The target was immunity protein 50 of a polymorphic toxin system from Chitinophaga.

Target sequence: MLYIDKNEGLINYLSGKYSLISSKLYRMDIYNDAKSDLIVDLYFELLYTPVNSRIKLTFTEIEEYSFYHHRSNYFYNVERLKFLRKDNFMYLSIDPYDEDQNISIEDRDFILSKNVEGYFI

Starting nanobody, numbered sequentially along the chain: QVQLVESGGGLVQAGGSLRLSCAVSGRTDSIYFIGWFRQAPGKEREFVAGIRWRSQIPYVADSAKGRFTISRDNAKNSVYLQMDSLKPEDTALYYCAAYLPFFGVIRPTESSFDYWGQGTQVTVSS

Co-folded model of the target and the binder:
């Protein structure tokens, strides 16, 4: 794995060439570490990037997450995205209500955490 | 057991400001979300603004965006609704409510809120 960046630095990096828009979420791991702290890993494949086409995001110090699946849905293609910092929280929604860069109560499929780190895999 | 007491309502001229306060007591560590609702005579109760208790991330209804701000005072367990640029149509009984979800799907509708205050009247004259 190749470290990309963390938190706001990661958000800024993924706002350019390596955007998560038009990616596929292909794996999600929800687990505890050795200290029983909750960790969520999200795995994305970038469909239009020939090099470094897979990214892992690791979320720690999680405040809240919510993901919903129904069997009639596709396995996840990311068509809209919110990835932003609000105060001391990092926020990712891969099914946001709108394209405003603000958190909406109607955003779906989101994680709110104090820390997120990114890796090429 | 959560208790909510609203204050800060009153009569104000259009264009004026009021600050509503919701004093929260009891099992405050169980609270997920505090919401402000309002009900004008003959109208249904409607969501105005809310705040996630722990993260303090605010939400404001479209009718109040740019005019109302919600915040929390950690030291006092109080939630404030700052209401600026008030209009006669903001006249209503304002309620503070607490949402303490036990399971998964969380949409803060009126029916989801477990505890309600008594309300505080806001009257905006033209």

All structures and binding outcomes here were computed, and none was checked by experiment.

In the first step, S55I+I106P was predicted to bind more weakly than the starting design. Ser55 in CDR2 had rested against the target's Phe89, while Ile106 in CDR3 had no stable partner. The variant could not be placed reliably on the target, so its contacts offered no explanation, and the starting design remained the parent.

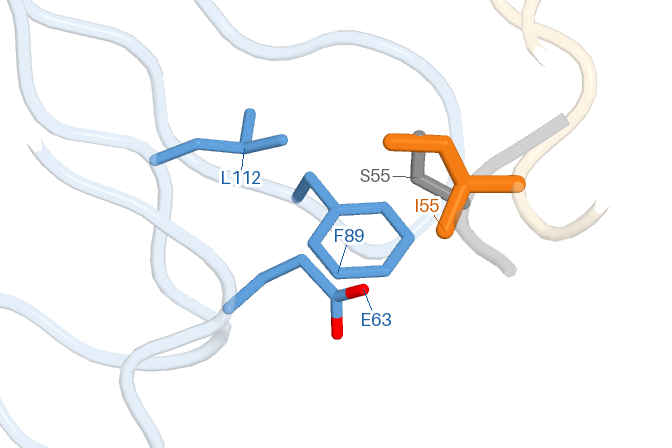
S55I beside the target's Glu63, Phe89 and Leu112, with the old side chain gray, the new one orange and target residues blue. Throughout, dashed lines are the polar contacts of just the one model drawn; a bond that most other predictions lack is treated as absent in the text.

R52S+P108A was also expected to be a weaker binder and was dropped. Arg52 in CDR2 had formed a salt bridge with the target's Glu64, and Pro108 in CDR3 had leaned on the target's Ile105. The new binding mode was uncertain, but a short, neutral serine cannot supply that bridge, a plausible cost.

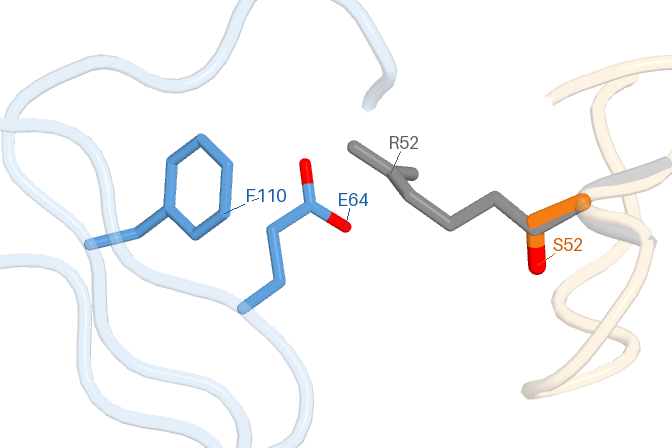
R52S, overlaid on the parent's pose, near the target's Glu64 and Phe110.

Y32R+P101D+V105P likewise gave weaker predicted binding. Tyr32 in CDR1 had lain against the target's Glu64 and hydrogen-bonded to it, whereas Pro101 and Val105 in CDR3 had no lasting contacts. Asp101 brought negative charge toward an acidic site, but without a dependable model the cause remained open.

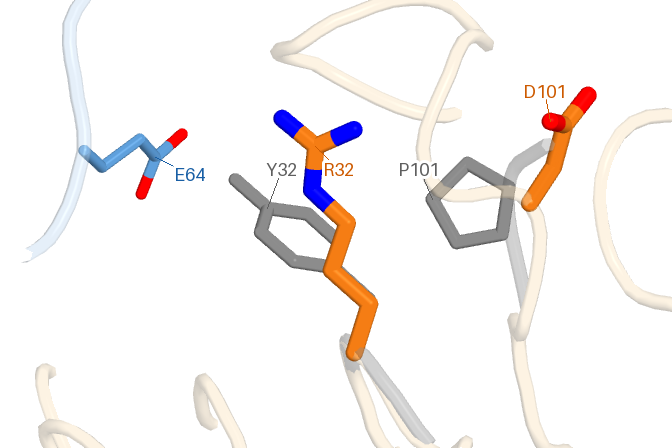
Y32R and P101D, overlaid on the parent's pose, with the target's Glu64.

The next variant, R54G+S55N+P58E, was predicted to bind more weakly too. In CDR2, Arg54 had made a salt bridge with the target's Glu63, Ser55 had touched its Phe89, and Pro58 had grazed its Lys86. No clear pose emerged, although glycine necessarily gave up the charge pairing.

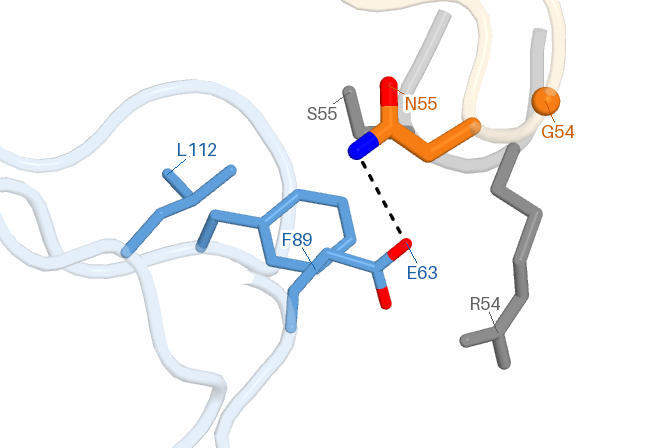
S55N and R54G near the target's Glu63, Phe89 and Leu112.

Y32R+R54S+P108A was expected to be a weaker binder, leaving the parent unchanged. It altered the residues touching the target's Glu64, Glu63 and Ile105, respectively, and its placement was unresolved. As in the previous step, losing Arg54 may have left Glu63 without a positive partner.

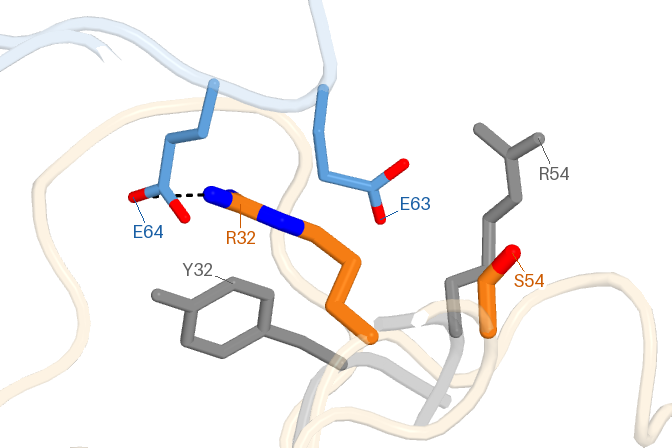
Y32R and R54S beside the target's Glu63 and Glu64.

S55I+V105P+P108A was predicted to bind more tightly and became the parent. Ile55 kept the contact with the target's Phe89 and also reached Glu63, as suits a larger nonpolar side chain beside an aromatic ring. Pro105 settled against the target's Ser66 and Phe110, where valine had made no steady contact, and Ala108 still touched the target's Ile105.

Elsewhere, framework Phe47 met the target's Ile105, Ile57 reached its Phe89, and Arg52 gained a bridge to its Glu63, while Arg54 lost its packing against that glutamate. All three substitutions had appeared in earlier losing combinations, so their value seemed to depend on what accompanied them.

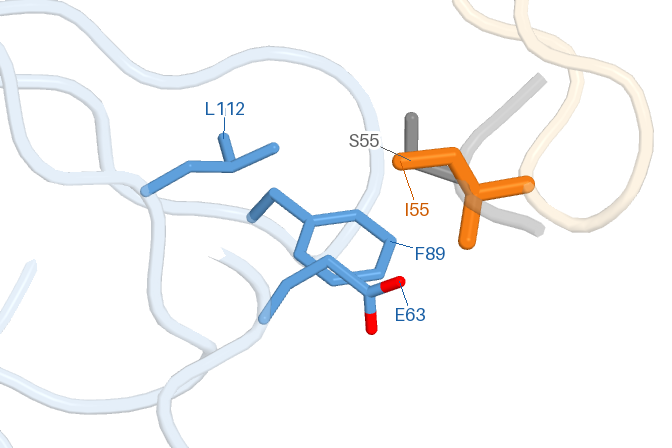
S55I with the target's Glu63, Phe89 and Leu112.

With Y32R+P58A, the design was expected to be a stronger binder again, and both substitutions were kept. Tyr32 no longer had a steady contact in the parent, whereas Arg32 formed a salt bridge with the target's Glu64, plausibly a useful charge match. Position 58 remained marginal, brushing the target's Lys86 instead of Ile103. Arg52 lost its bridge to the target's Glu63 and took over the contact with Leu112 from the binder's Ile57, which now met the target's Lys86 and Asp87.

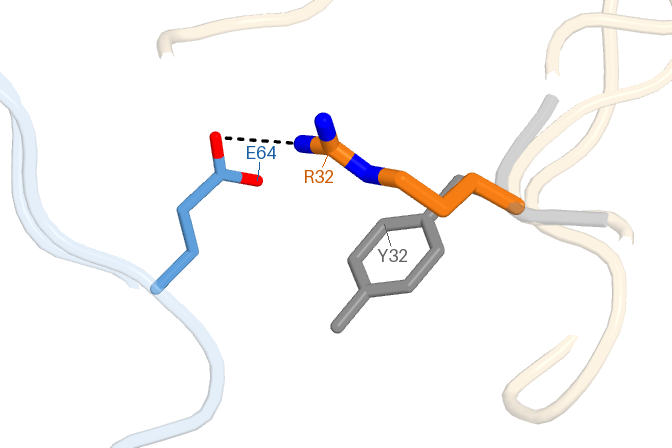
Y32R beside the target's Glu64.

R32Y+R52Y+Y59L was predicted to bind much more weakly and was set aside. Both new tyrosines hydrogen-bonded to the target's Glu64, with Tyr32 also touching Glu63 and Tyr52 still touching Leu112, but two salt bridges were gone. In CDR2, Tyr59 had spanned the target's Ile103, Ser104 and Ile105, while leucine reached only the isoleucines. Ile57 also lost the target's Asp87. Neutral hydrogen bonds may have been poor replacements for charge pairs, though the reduced packing could also have mattered.

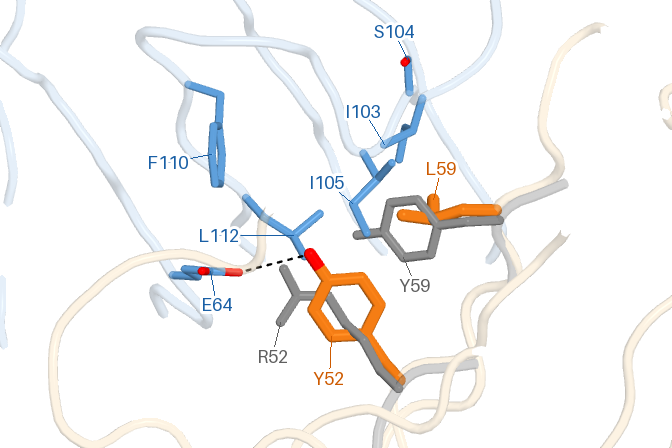
Y59L and R52Y among the target's Glu64, Ile103, Ser104, Ile105, Phe110 and Leu112.

A far weaker binder was also expected from I55F+Y59N, which had no trustworthy pose. Phenylalanine may have been too bulky for the place Ile55 held against the target's Glu63 and Phe89. Alternatively, the small, polar asparagine may have failed to cover the target's Ile103 to Ile105 as Tyr59 had.

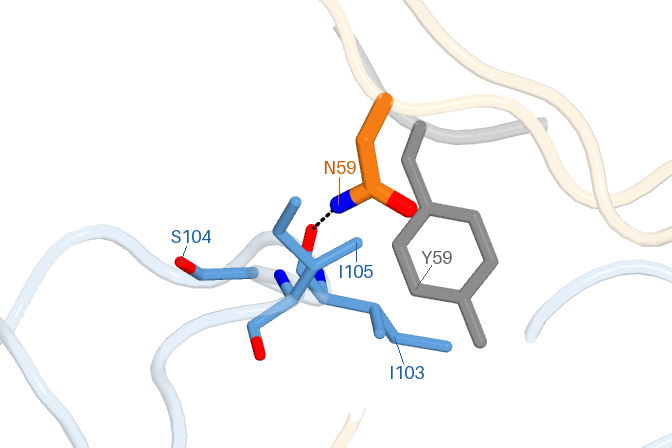
Y59N next to the target's Ile103, Ser104 and Ile105.

Q56G+I57L+I106P improved predicted binding and was carried forward. Gln56 had only skimmed the target's Asp87, and glycine made no lasting contact. Leu57 retained the target's Lys86 and Asp87 but exchanged Phe89 for Leu112, while Pro106 touched the target's Ile105 as isoleucine had in the parent.

Two backbone hydrogen bonds appeared, from Ala58 to the target's Lys86 and from Ala108 to its Glu106, against which Ala108 also nestled. A flexible glycine in CDR2 and a rigid proline in CDR3 may have helped the loops settle, although their contributions were not separated.

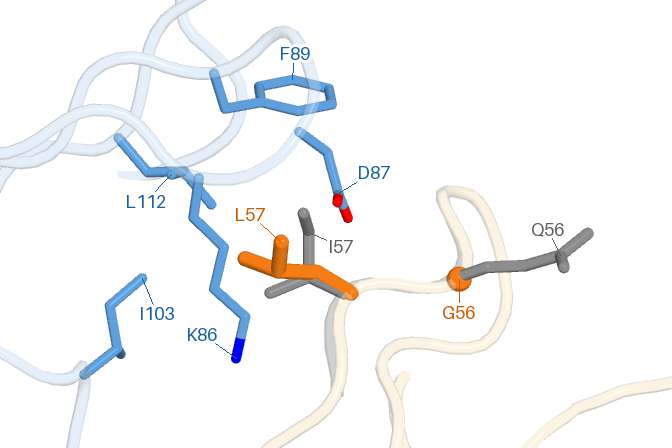
I57L and Q56G near the target's Lys86, Asp87, Phe89, Ile103 and Leu112.

R54H+P105W+R107E was predicted to bind far more weakly, and the parent stood. Mostly neutral histidine was a poor substitute in Arg54's bridge to the target's Glu63, and tryptophan may have crowded Pro105's seat on the target's Ser66 and Phe110. In CDR3, Glu107 removed a like-charge pairing with the target's Arg108 but put an acid near its Glu106 and Asp107. The uncertain structure could not distinguish these possibilities.

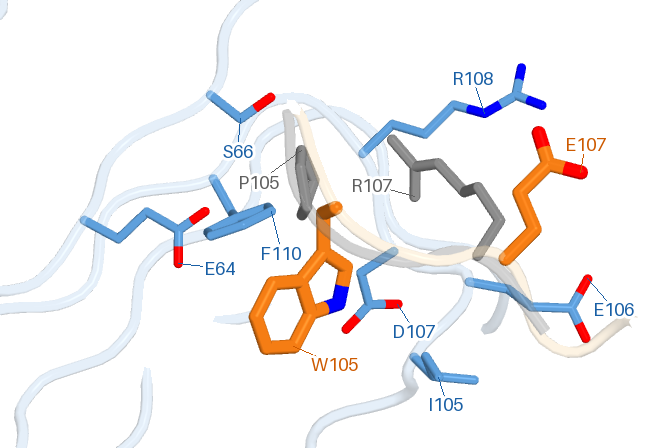
P105W and R107E with the target's Glu64, Ser66, Ile105 to Arg108 and Phe110.

L57Y+G104D, too, was expected to be a much weaker binder and found no well-defined position. Leu57 had fitted among the target's Lys86, Asp87 and Leu112, where tyrosine might have been too large. Gly104 in CDR3 had lain just within reach of the target's Glu64, which could have repelled an aspartate.

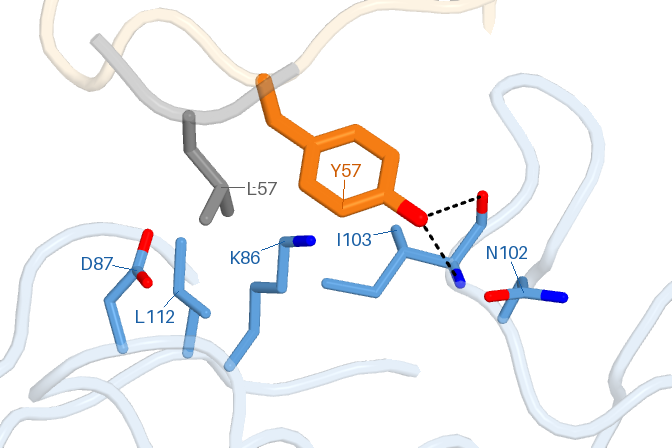
L57Y among the target's Lys86, Asp87, Asn102, Ile103 and Leu112.

Predicted binding was far weaker for F33P+P106H as well. Phe33 in CDR1 and Pro106 had both pressed against the target's Ile105. The variant's arrangement was unclear, but removing an aromatic ring and moving a proline from one loop to another could have disturbed this nonpolar cluster.

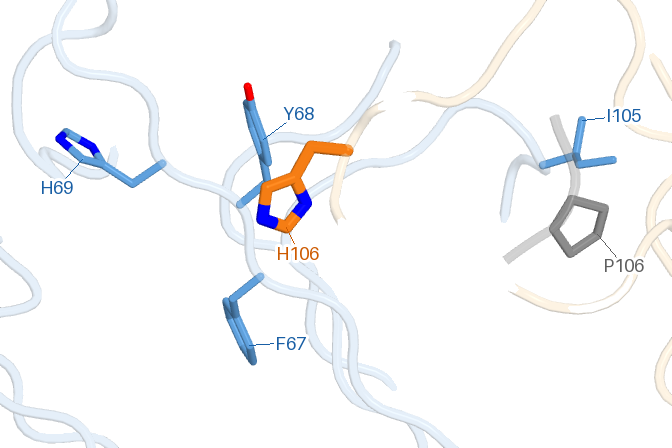
P106H, overlaid on the parent's pose, near the target's Phe67, Tyr68, His69 and Ile105.

R52H+R54H was predicted to bind much more weakly and was discarded. Arg52 had bridged to the target's Glu64 while touching Leu112, and Arg54 had bridged to its Glu63. Although no reliable complex was obtained, histidine's shorter reach and usual lack of charge offered a likely reason.

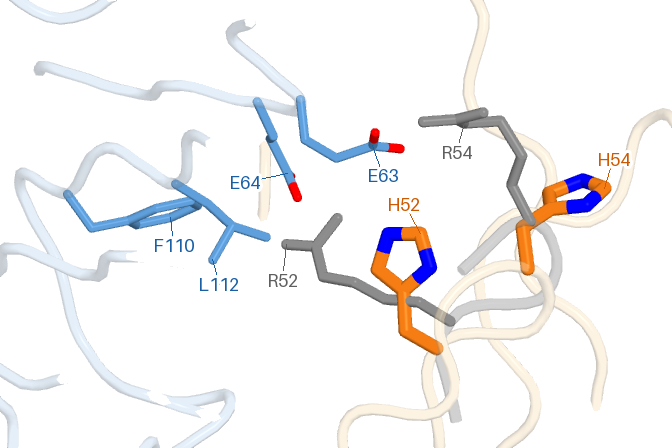
R52H and R54H facing the target's Glu63, Glu64, Phe110 and Leu112.

P101G+F102P was expected to be a stronger binder and became the parent. Neither CDR3 position held a steady target contact before or after, and Arg32 actually lost its salt bridge with the target's Glu64. The contacts did not explain the gain, which may have come from a change in the loop's preferred shape.

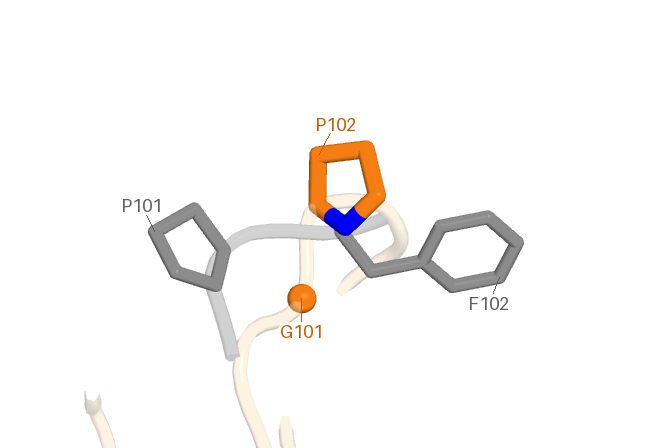
P101G and F102P, with no target residue close enough to be drawn.

R52S+R107E gave much weaker predicted binding, with no settled pose, and was not kept. Serine gave up Arg52's bridge to the target's Glu64 and probably its reach to Leu112. Reversing the charge at binder position 107, beside the target's Arg108, again failed to rescue a variant lacking a CDR2 arginine, so its own effect remained unknown.

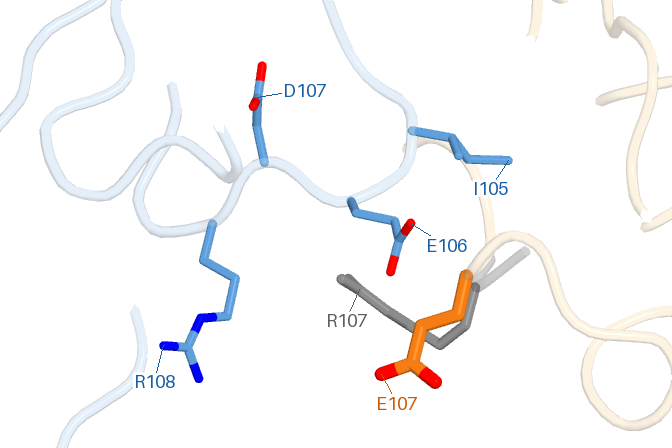
R107E near the target's Ile105, Glu106, Asp107 and Arg108.

Y59F+P106E was predicted to bind far more weakly, and the parent was retained. Phenylalanine preserved the ring that had covered the target's Ile103 to Ile105 but lacked the hydroxyl. Pro106 had only brushed the target's Ile105, yet glutamate there could have loosened CDR3 and added unwelcome charge. The model was too uncertain to assign the loss to either.

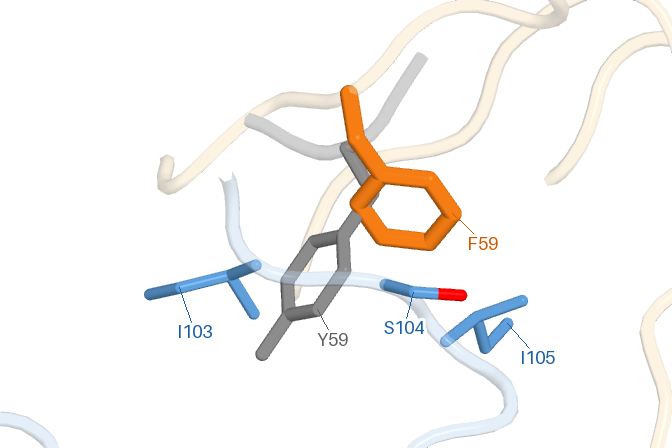
Y59F beside the target's Ile103, Ser104 and Ile105.

The best design carried Y32R+S55I+Q56G+I57L+P58A+P101G+F102P+V105P+I106P+P108A. It had a confidently modelled interface and was expected to be a much stronger binder than the starting nanobody.

Final sequence: QVQLVESGGGLVQAGGSLRLSCAVSGRTDSIRFIGWFRQAPGKEREFVAGIRWRIGLAYVADSAKGRFTISRDNAKNSVYLQMDSLKPEDTALYYCAAYLGPFGPPRATESSFDYWGQGTQVTVSS

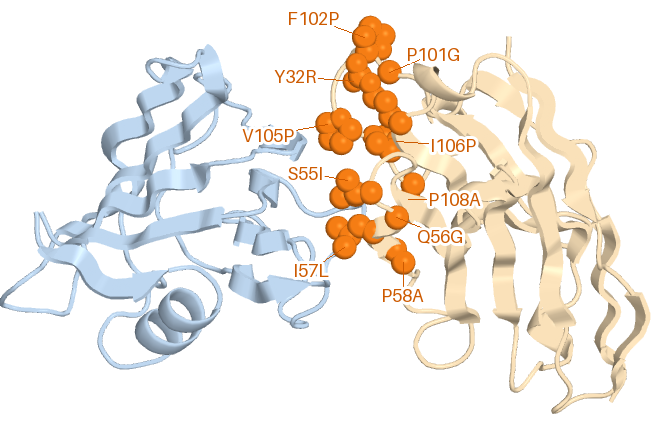
The final complex, with the target pale blue, the binder pale orange and side chains that differ from the start as orange spheres.

Overall, the predictions favored arginines at binder positions 52 and 54, paired with the target's Glu64 and Glu63. They favored medium-sized aliphatic residues nearby, with Ile55 on the target's Phe89 and Leu57 among its Lys86, Asp87, Ile103 and Leu112. Aromatic side chains surrounded the target's Ile105, namely Phe33, Phe47 and Tyr59, the last also covering Ile103 and Ser104. Compact residues completed the fit, with Pro105 on the target's Ser66 and Phe110, and Ala58 and Ala108 making backbone hydrogen bonds to its Lys86 and Glu106. Framework Lys65 added a salt bridge to the target's Asp100, while like charges persisted between binder Asp62 and target Asp98, and between binder Arg107 and target Arg108.

The predictions disfavored combinations that replaced Arg52, Arg54 or Tyr59, put large aromatics at binder positions 55, 57 or 105, or added acids to CDR3. Because no substitution was tried alone, these preferences were inferred from combinations.